# Reading a nanobody interface on gamma-glutamylcyclotransferase

The starting design is a 116-residue nanobody modelled against helices and neighbouring loops of a Paenibacillaceae gamma-glutamylcyclotransferase. All structures and outcomes here are model predictions, and experiments might tell a different story.

Target: MYGESGRHTIRVFVYGTLLPGMPNRHIIEPYVRAMQPGRVRGRLLDAGSYPALVLEPAIGLRFVRGNWTDIDADGLPVLDELEEFYGIEEKNDYERVWIRDADEPNHEGWVYVWPTARGYPEAAGDWWPDAASNSRNRS

Starting nanobody: EVQLVESGGGLVQAGGSLRLFCAASGFTVSSYFMAWLRQAPGKRREWVALITPKLYITYADSVKDRFTISRDNAKNTVSLQMNSLKPEDTAIYFCARQSLKEPNLWGQGTQVTVSS

Modelled complex:
């Protein structure tokens, strides 16, 4: 049973353009109730103006930093629209999967990922706000 | 080829109403997150309202219950009905197309001036 206010929250790992200060943050801001930093095992990919995450939970020694973001459940359909996740048997861009934080097992929730790297390079570093700035400087 | 053109701005007294329009060409508004933003003199551009393809709608706290975003798919337009206007609503209002994968697109804006 979630909160006494009658509202339910969900937890999403945010690692890209929805982070505070990033271009698409305003899309989820009305739904955000809490945030805590964290990281997950995987590779952060650089698709230019946006990132993607490929998970490596079993054997990966690489990490991606982000925020575990508690949002009102009403925000999940909006995120699914943005990330183009339509369902398990649908033609999706990002897949929405359940994962745990690499360090804090009580931090778990949803994350939007790519199943494969799709030929994109890894971002410089593990924090998209820094990597996005560095990516622009390399080209 | 891809354009957003805002219209409907003007001078209005506090407590009054205006309706802004955003005409899109070169793409279909119903396929994108569409938003209104505004920029007051000397201030940064701030978000005002958002509408998604599936008609999820959100507003900035400062305009909630006073402004209404809507979309007309037949005319390929997005509108912003602004009621109970206040002097602090004075700004250039921009219509925007938002996307995860493409740079944000916005028009030249339309001026709204609210006199006290």
């Amino acid at each position: 049973m979630y909160g006494e206010s009658g509202r339910h929250t969900i937890r999403v790992f945010v690692y890209g353009t929805l982070l505070p200060g990033m271009p698409n943050r305003h899309i989820i801001e009305p739904y955000v109730r809490a945030m805590q930093p964290g990281r997950v095992r995987g590779r952060l990919l650089d698709a230019g103006s946006y990132p993607a995450l490929v998970l490596e939970p079993a054997i990966g020694l690489r990490f991606v930093r982000g925020n575990w973001t508690d949002i009102d459940a009403d925000g999940l359909p909006v995120l699914d629209e943005l990330e183009e996740f339509y369902g398990i048997e649908e033609k999706n861009d990002y897949e929405r999967v359940w994962i745990r934080d690499a360090d804090e097992p009580n931090h778990e929730g949803w994350v939007y990922v790519w199943p494969t790297a799709r030929g994109y390079p890894e971002a410089a570093g593990d924090w998209w706000p820094d990597a996005a700035s560095n990516s622009r400087n390399r080209s | 080829e891809v354009q957003l053109v805002e219209s409907g701005g003007g001078l209005v007294q506090a407590g009054g109403s205006l309706r802004l329009f955003c005409a899109a060409s070169g793409f279909t508004v119903s396929s994108y997150f569409m938003a209104w933003l505004r920029q007051a003199p000397g201030k940064r551009r701030e978000w005002v309202a958002l509408i998604t393809p599936k008609l999820y709608i959100t507003y900035a706290d400062s305009v909630k219950d006073r402004f209404t975003i809507s979309r007309d798919n037949a005319k390929n337009t997005v509108s912003l009905q602004m009621n109970s206007l206040k002097p602090e609503d004075t700004a250039i209002y921009f219509c925007a197309r938002q996307s995860l994968k493409e740079p944000n697109l916005w028009g030249q804006g339309t001026q709204v001036t609210v006199s006290s």

Residues are numbered sequentially along each chain, not by an antibody scheme.

The nanobody's Phe33, in CDR1, rests against target Ile27, Val78, Glu81 and Leu82. In CDR2, Thr52 and the Lys54 backbone hydrogen-bond to target Glu81. CDR3 reaches target His26 through Gln98, Leu82 and Tyr94 through Leu100, and Asp93 through Lys101. Each candidate is made from, and compared with, the best design so far, called the incumbent.

## Glutamine 98 to valine

What happens when this polar CDR3 residue becomes a short hydrophobic one?

Prediction: The candidate ranks worse. Glutamine hydrogen-bonds to target His26, whereas valine cannot and only grazes target Asn24. Framework Trp47 also loses touch with target Pro30. The missing bond seems to go uncompensated.

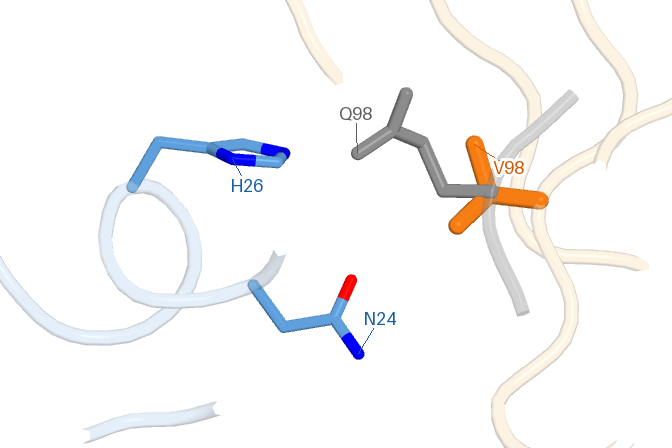
Glutamine 98 to valine near Asn24 and His26, with the old side chain gray, the new one orange and target residues blue. The close-ups each come from a single predicted structure, whose polar contacts are dashed; the discussion ignores those that don't recur across predictions.

## Lysine 54 to arginine, tyrosine 56 to threonine, lysine 101 to arginine

How do two arginines and a smaller CDR2 side chain fare together?

Prediction: They make a poorer predicted binder. Arg54 keeps lysine's contacts with target Glu81, and Arg101 adds a salt bridge to target Glu84 beside the one to Asp93. Thr56, however, keeps only target Val78, losing Pro77. That lost packing may outweigh the new charge pairing, though no replacement is isolated.

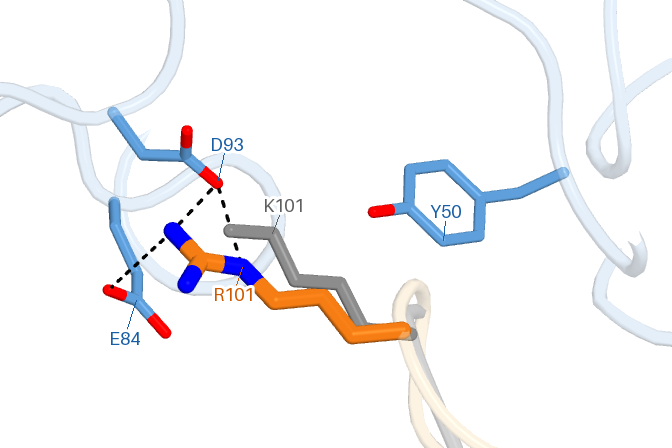
Lysine 101 to arginine, with target Tyr50, Glu84 and Asp93.

## Lysine 54 to arginine

What does this CDR2 replacement do alone?

Prediction: The ranking is essentially unchanged, and the incumbent stays. Both residues lie against target Glu81 and bond to it through their backbone, which plausibly makes them interchangeable. Binder Thr58 loses contact with target Pro30, without evident cost.

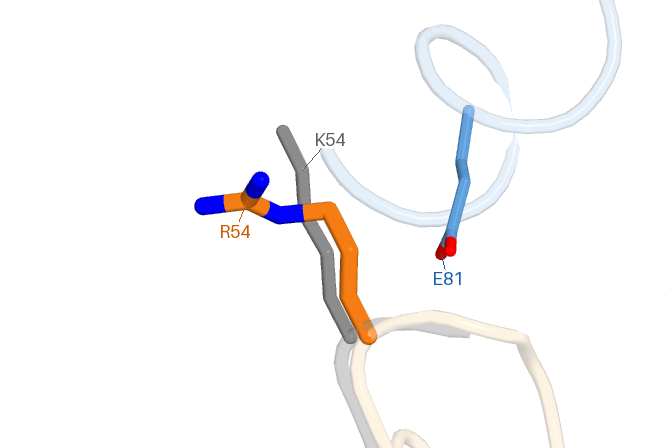
Lysine 54 to arginine beside target Glu81.

## Threonine 52 to histidine, proline 53 to arginine, threonine 58 to leucine

How does CDR2 respond to three larger side chains?

Prediction: This candidate ranks far worse, and it has no reliable modelled placement. In the incumbent, Thr52 bonds to target Glu81, Pro53 brushes it, and Thr58 meets target Pro30 and Tyr31. Crowding or loss of the Thr52 bond could be responsible, but there are no new contacts to check.

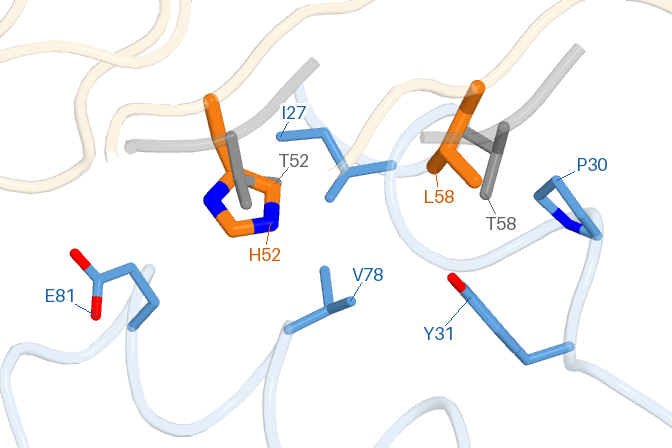
Threonine 58 to leucine and threonine 52 to histidine, with target Ile27, Pro30, Tyr31, Val78 and Glu81.

## Threonine 58 to serine

Does removing one methyl group from CDR2 matter?

Prediction: Serine gives a better predicted binder, which becomes the incumbent. It keeps threonine's contact with target Pro30 but gives up Tyr31. The contacts alone do not explain the gain; perhaps a smaller residue sits more easily against this helix.

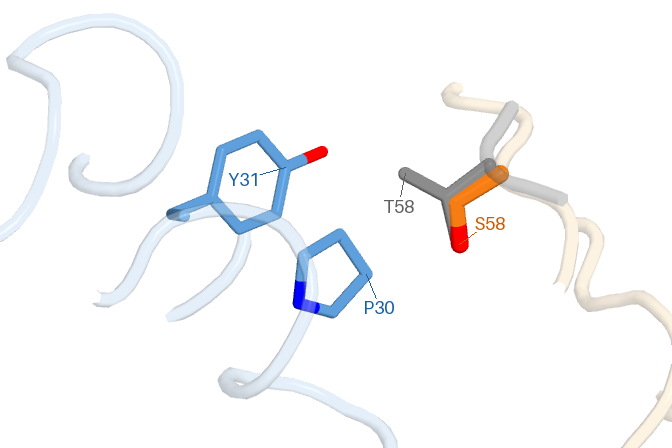
Threonine 58 to serine, with target Pro30 and Tyr31.

## Phenylalanine 33 to methionine, leucine 100 to alanine

What follows from a flexible chain in CDR1 and a shorter one in CDR3?

Prediction: The pair ranks far worse, and the nanobody cannot be positioned with confidence. Phe33 had covered the patch around target Ile27 and Val78, while Leu100 met target Leu82, Glu83 and Tyr94. Their hydrophobic bulk probably anchors the interface, although their separate contributions are unknown.

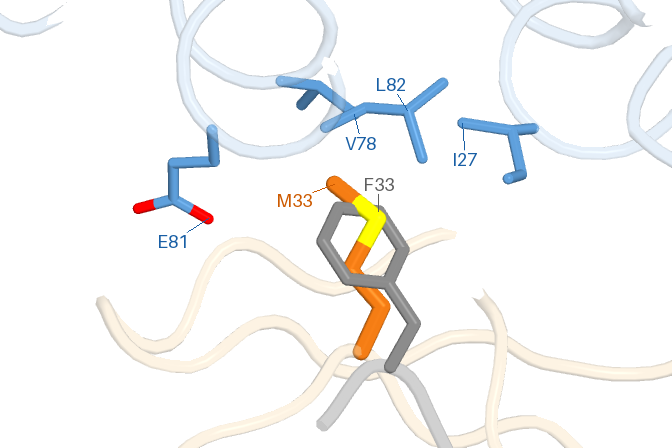
Phenylalanine 33 to methionine, with target Ile27, Val78, Glu81 and Leu82.

## Glutamine 98 to valine, with Ser58 present

How does this CDR3 replacement fare in the current incumbent?

Prediction: The result is a far poorer predicted binder. Glutamine here both touches target His26 and hydrogen-bonds to it. Valine keeps only the touch, which apparently cannot substitute for the bond in this setting.

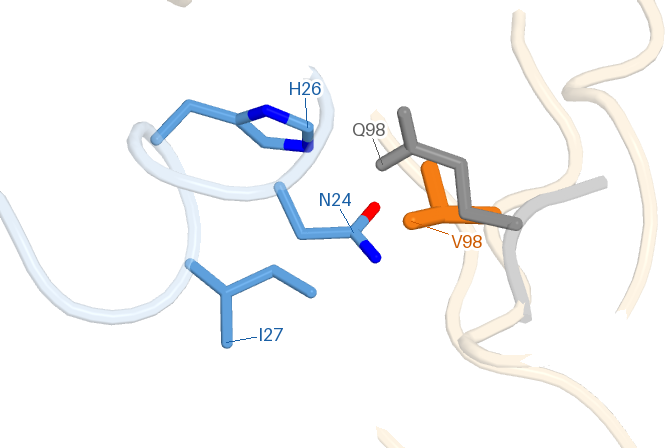
Glutamine 98 to valine, with target Asn24, His26 and Ile27.

## Lysine 54 to arginine, tyrosine 56 to arginine, glutamine 98 to valine

What if two CDR2 arginines accompany the valine?

Prediction: The combination ranks worse. Arg54 preserves lysine's contacts. Arg56 retains tyrosine's packing on target Pro77 and Val78 and adds a salt bridge to Glu81, which binder Thr52 now also presses against. Val98 meets target His26 and Ile27 but lacks the hydrogen bond, making it a plausible source of the decline.

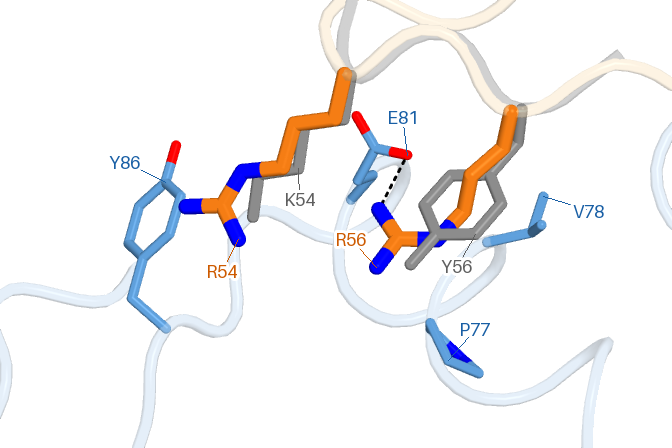
Tyrosine 56 to arginine and lysine 54 to arginine, with target Pro77, Val78, Glu81 and Tyr86.

## Tyrosine 56 to arginine, asparagine 104 to alanine

How does that CDR2 arginine do alongside a trimmed CDR3 residue?

Prediction: This candidate ranks better and takes over as incumbent. Arginine's long chain replaces the ring against target Pro77 and Val78, while its positive tip pairs with Glu81. Asn104 only skimmed target Pro23 and Asn24, and alanine makes no lasting contact. The salt bridge is an appealing explanation, but either replacement could contribute.

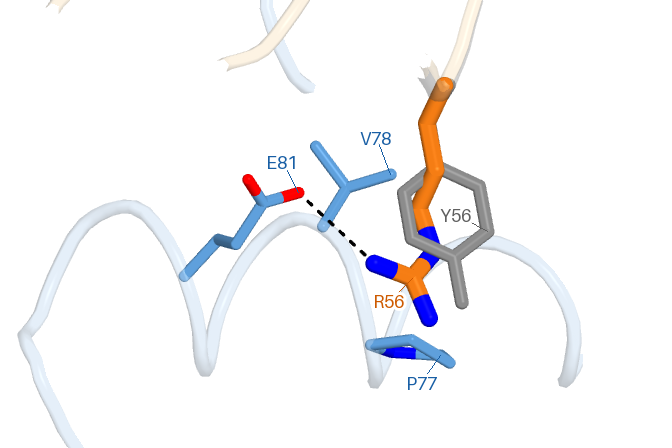
Tyrosine 56 to arginine, with target Pro77, Val78 and Glu81.

## Lysine 54 to arginine, glutamine 98 to threonine

What does a short polar residue at 98 do together with Arg54?

Prediction: The candidate is a poorer predicted binder. Arg54 keeps its hold on target Glu81 and also reaches Tyr86. Thr98 loses glutamine's bond and only brushes target Asn24, His26 and Ile27. Since Arg54 alone was neutral earlier, threonine is the likelier cause.

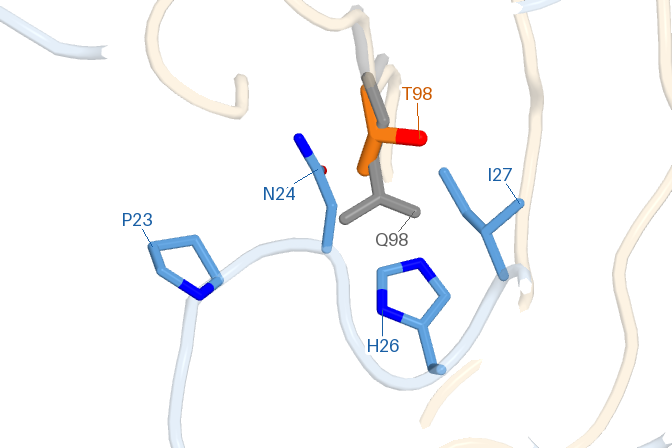
Glutamine 98 to threonine, with target Pro23, Asn24, His26 and Ile27.

## Proline 53 to glutamine, isoleucine 57 to threonine

What comes of making two CDR2 positions polar?

Prediction: A better predicted binder results, and both replacements carry forward. Proline hardly touches target Glu81 and has no backbone NH to donate, whereas Gln53 bonds to Glu81 through its backbone. Thr57 grazes target Tyr31, where isoleucine had no steady contact, and binder Thr52 gains packing on target Val78. The new bond may be what helps, though it is not tested alone.

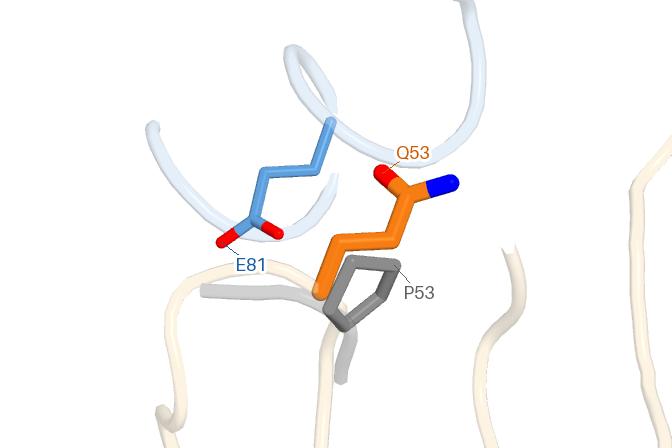
Proline 53 to glutamine beside target Glu81.

## Glutamine 53 to proline, serine 58 to threonine

What happens if these CDR2 positions return to their starting residues?

Prediction: The design ranks worse. Pro53 forfeits the backbone bond to target Glu81, and binder Thr52 slips off target Val78. Thr58 keeps target Pro30 and regains Tyr31, even hydrogen-bonding to it, but that appears insufficient to offset the losses.

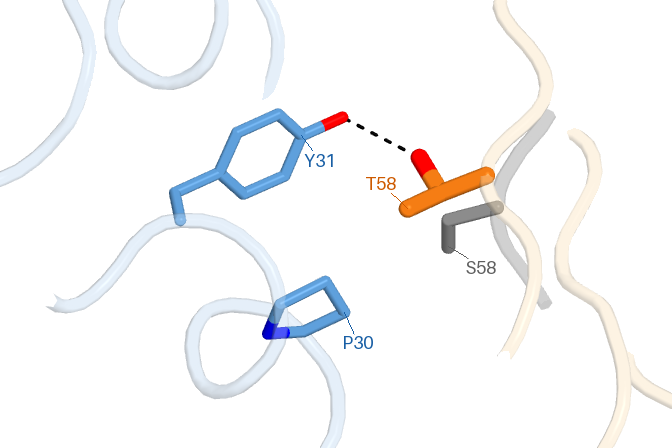
Serine 58 to threonine, with target Pro30 and Tyr31.

## Leucine 50 to phenylalanine, lysine 101 to tyrosine

How does the interface take an aromatic ring in both CDR2 and CDR3?

Prediction: It ranks far worse. Phe50 adds target Val78 to leucine's contact with Ile27. Tyr101 keeps target Ser49 and Tyr50, gains Glu84 and Tyr94, and escapes lysine's like-charge neighbour, target Arg118, but trades the Asp93 salt bridge for a hydrogen bond. Binder Ser99 and Pro103 gain contacts with target Asn24 and Ser49 respectively, while Ser58 leaves target Pro30. Lost charge pairing or excess bulk may outweigh the broader contact.

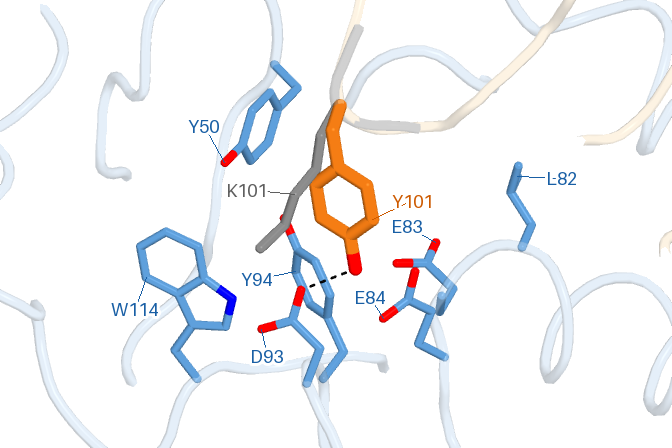
Lysine 101 to tyrosine, with target residues including Tyr50, Glu84, Asp93 and Tyr94.

## Glutamine 53 to arginine, lysine 54 to arginine, glutamine 98 to valine

How do adjacent CDR2 arginines combine with valine in CDR3?

Prediction: The trio ranks better and forms the new incumbent. Arg53 keeps the backbone bond to target Glu81 and adds a bond to that residue's own backbone. Arg54 contacts it as lysine did. Val98 exchanges the hydrogen bond to target His26 for packing on His26 and Ile27. Valine made those same contacts in a losing candidate, so Arg53 or the altered surroundings may explain the difference.

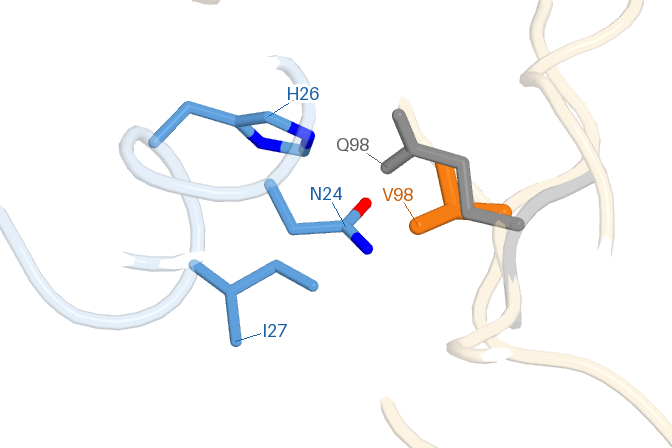
Glutamine 98 to valine, with target Asn24, His26 and Ile27.

## Serine 58 to arginine, lysine 101 to asparagine

What if CDR2 gains a positive charge and CDR3 loses one?

Prediction: The candidate is a far poorer predicted binder, with no dependable docking arrangement. Ser58 had fitted against target Pro30, and Lys101 had engaged target Ser49, Tyr50 and Asp93. Arginine may be too large, and neutral asparagine cannot form the salt bridge, but the two effects cannot be separated.

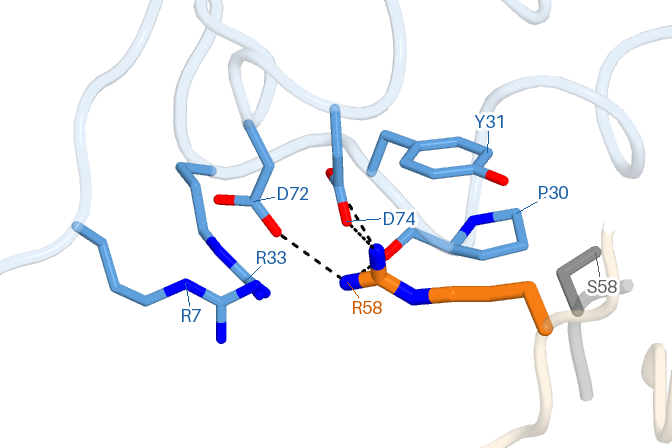
Serine 58 to arginine, with nearby target residues including Pro30 and Tyr31.

## The resulting design

The best design is the incumbent carrying Arg53, Arg54, Arg56, Thr57, Ser58, Val98 and Ala104. It ranks far better than the start, with a confidently predicted interface.

Final nanobody: EVQLVESGGGLVQAGGSLRLFCAASGFTVSSYFMAWLRQAPGKRREWVALITRRLRTSYADSVKDRFTISRDNAKNTVSLQMNSLKPEDTAIYFCARVSLKEPALWGQGTQVTVSS

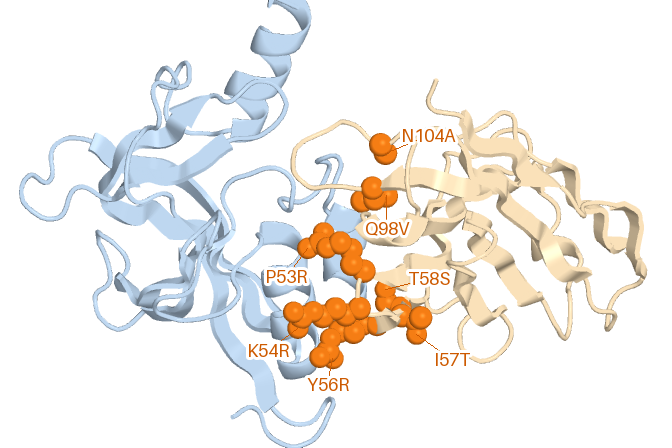
The whole final complex, with the target pale blue, the binder pale orange and side chains that differ from the start as orange spheres.

## What this target wants

The predictions favor surrounding target Glu81 with hydrogen-bond donors and positive charge: binder Thr52, a backbone NH at 53, lysine or arginine at 54, and an Arg56 that also covers target Pro77 and Val78. They favor keeping hydrophobic Phe33, Leu50 and Leu100 against the patch spanning target Ile27, Val78, Leu82 and Tyr94, a small serine at 58 beside target Pro30, and Lys101 paired with target Asp93.

Position 98, facing target His26, depends on context. Glutamine is favored over valine in the single replacements, and valine succeeds only in the combination containing Arg53.

Combinations that put bulk at 50, 52 or 58, restore proline at 53, replace Phe33 and Leu100, or remove the charge at 101 are disfavored, although individual blame is uncertain. Extra contacts alone do not ensure a better predicted binder.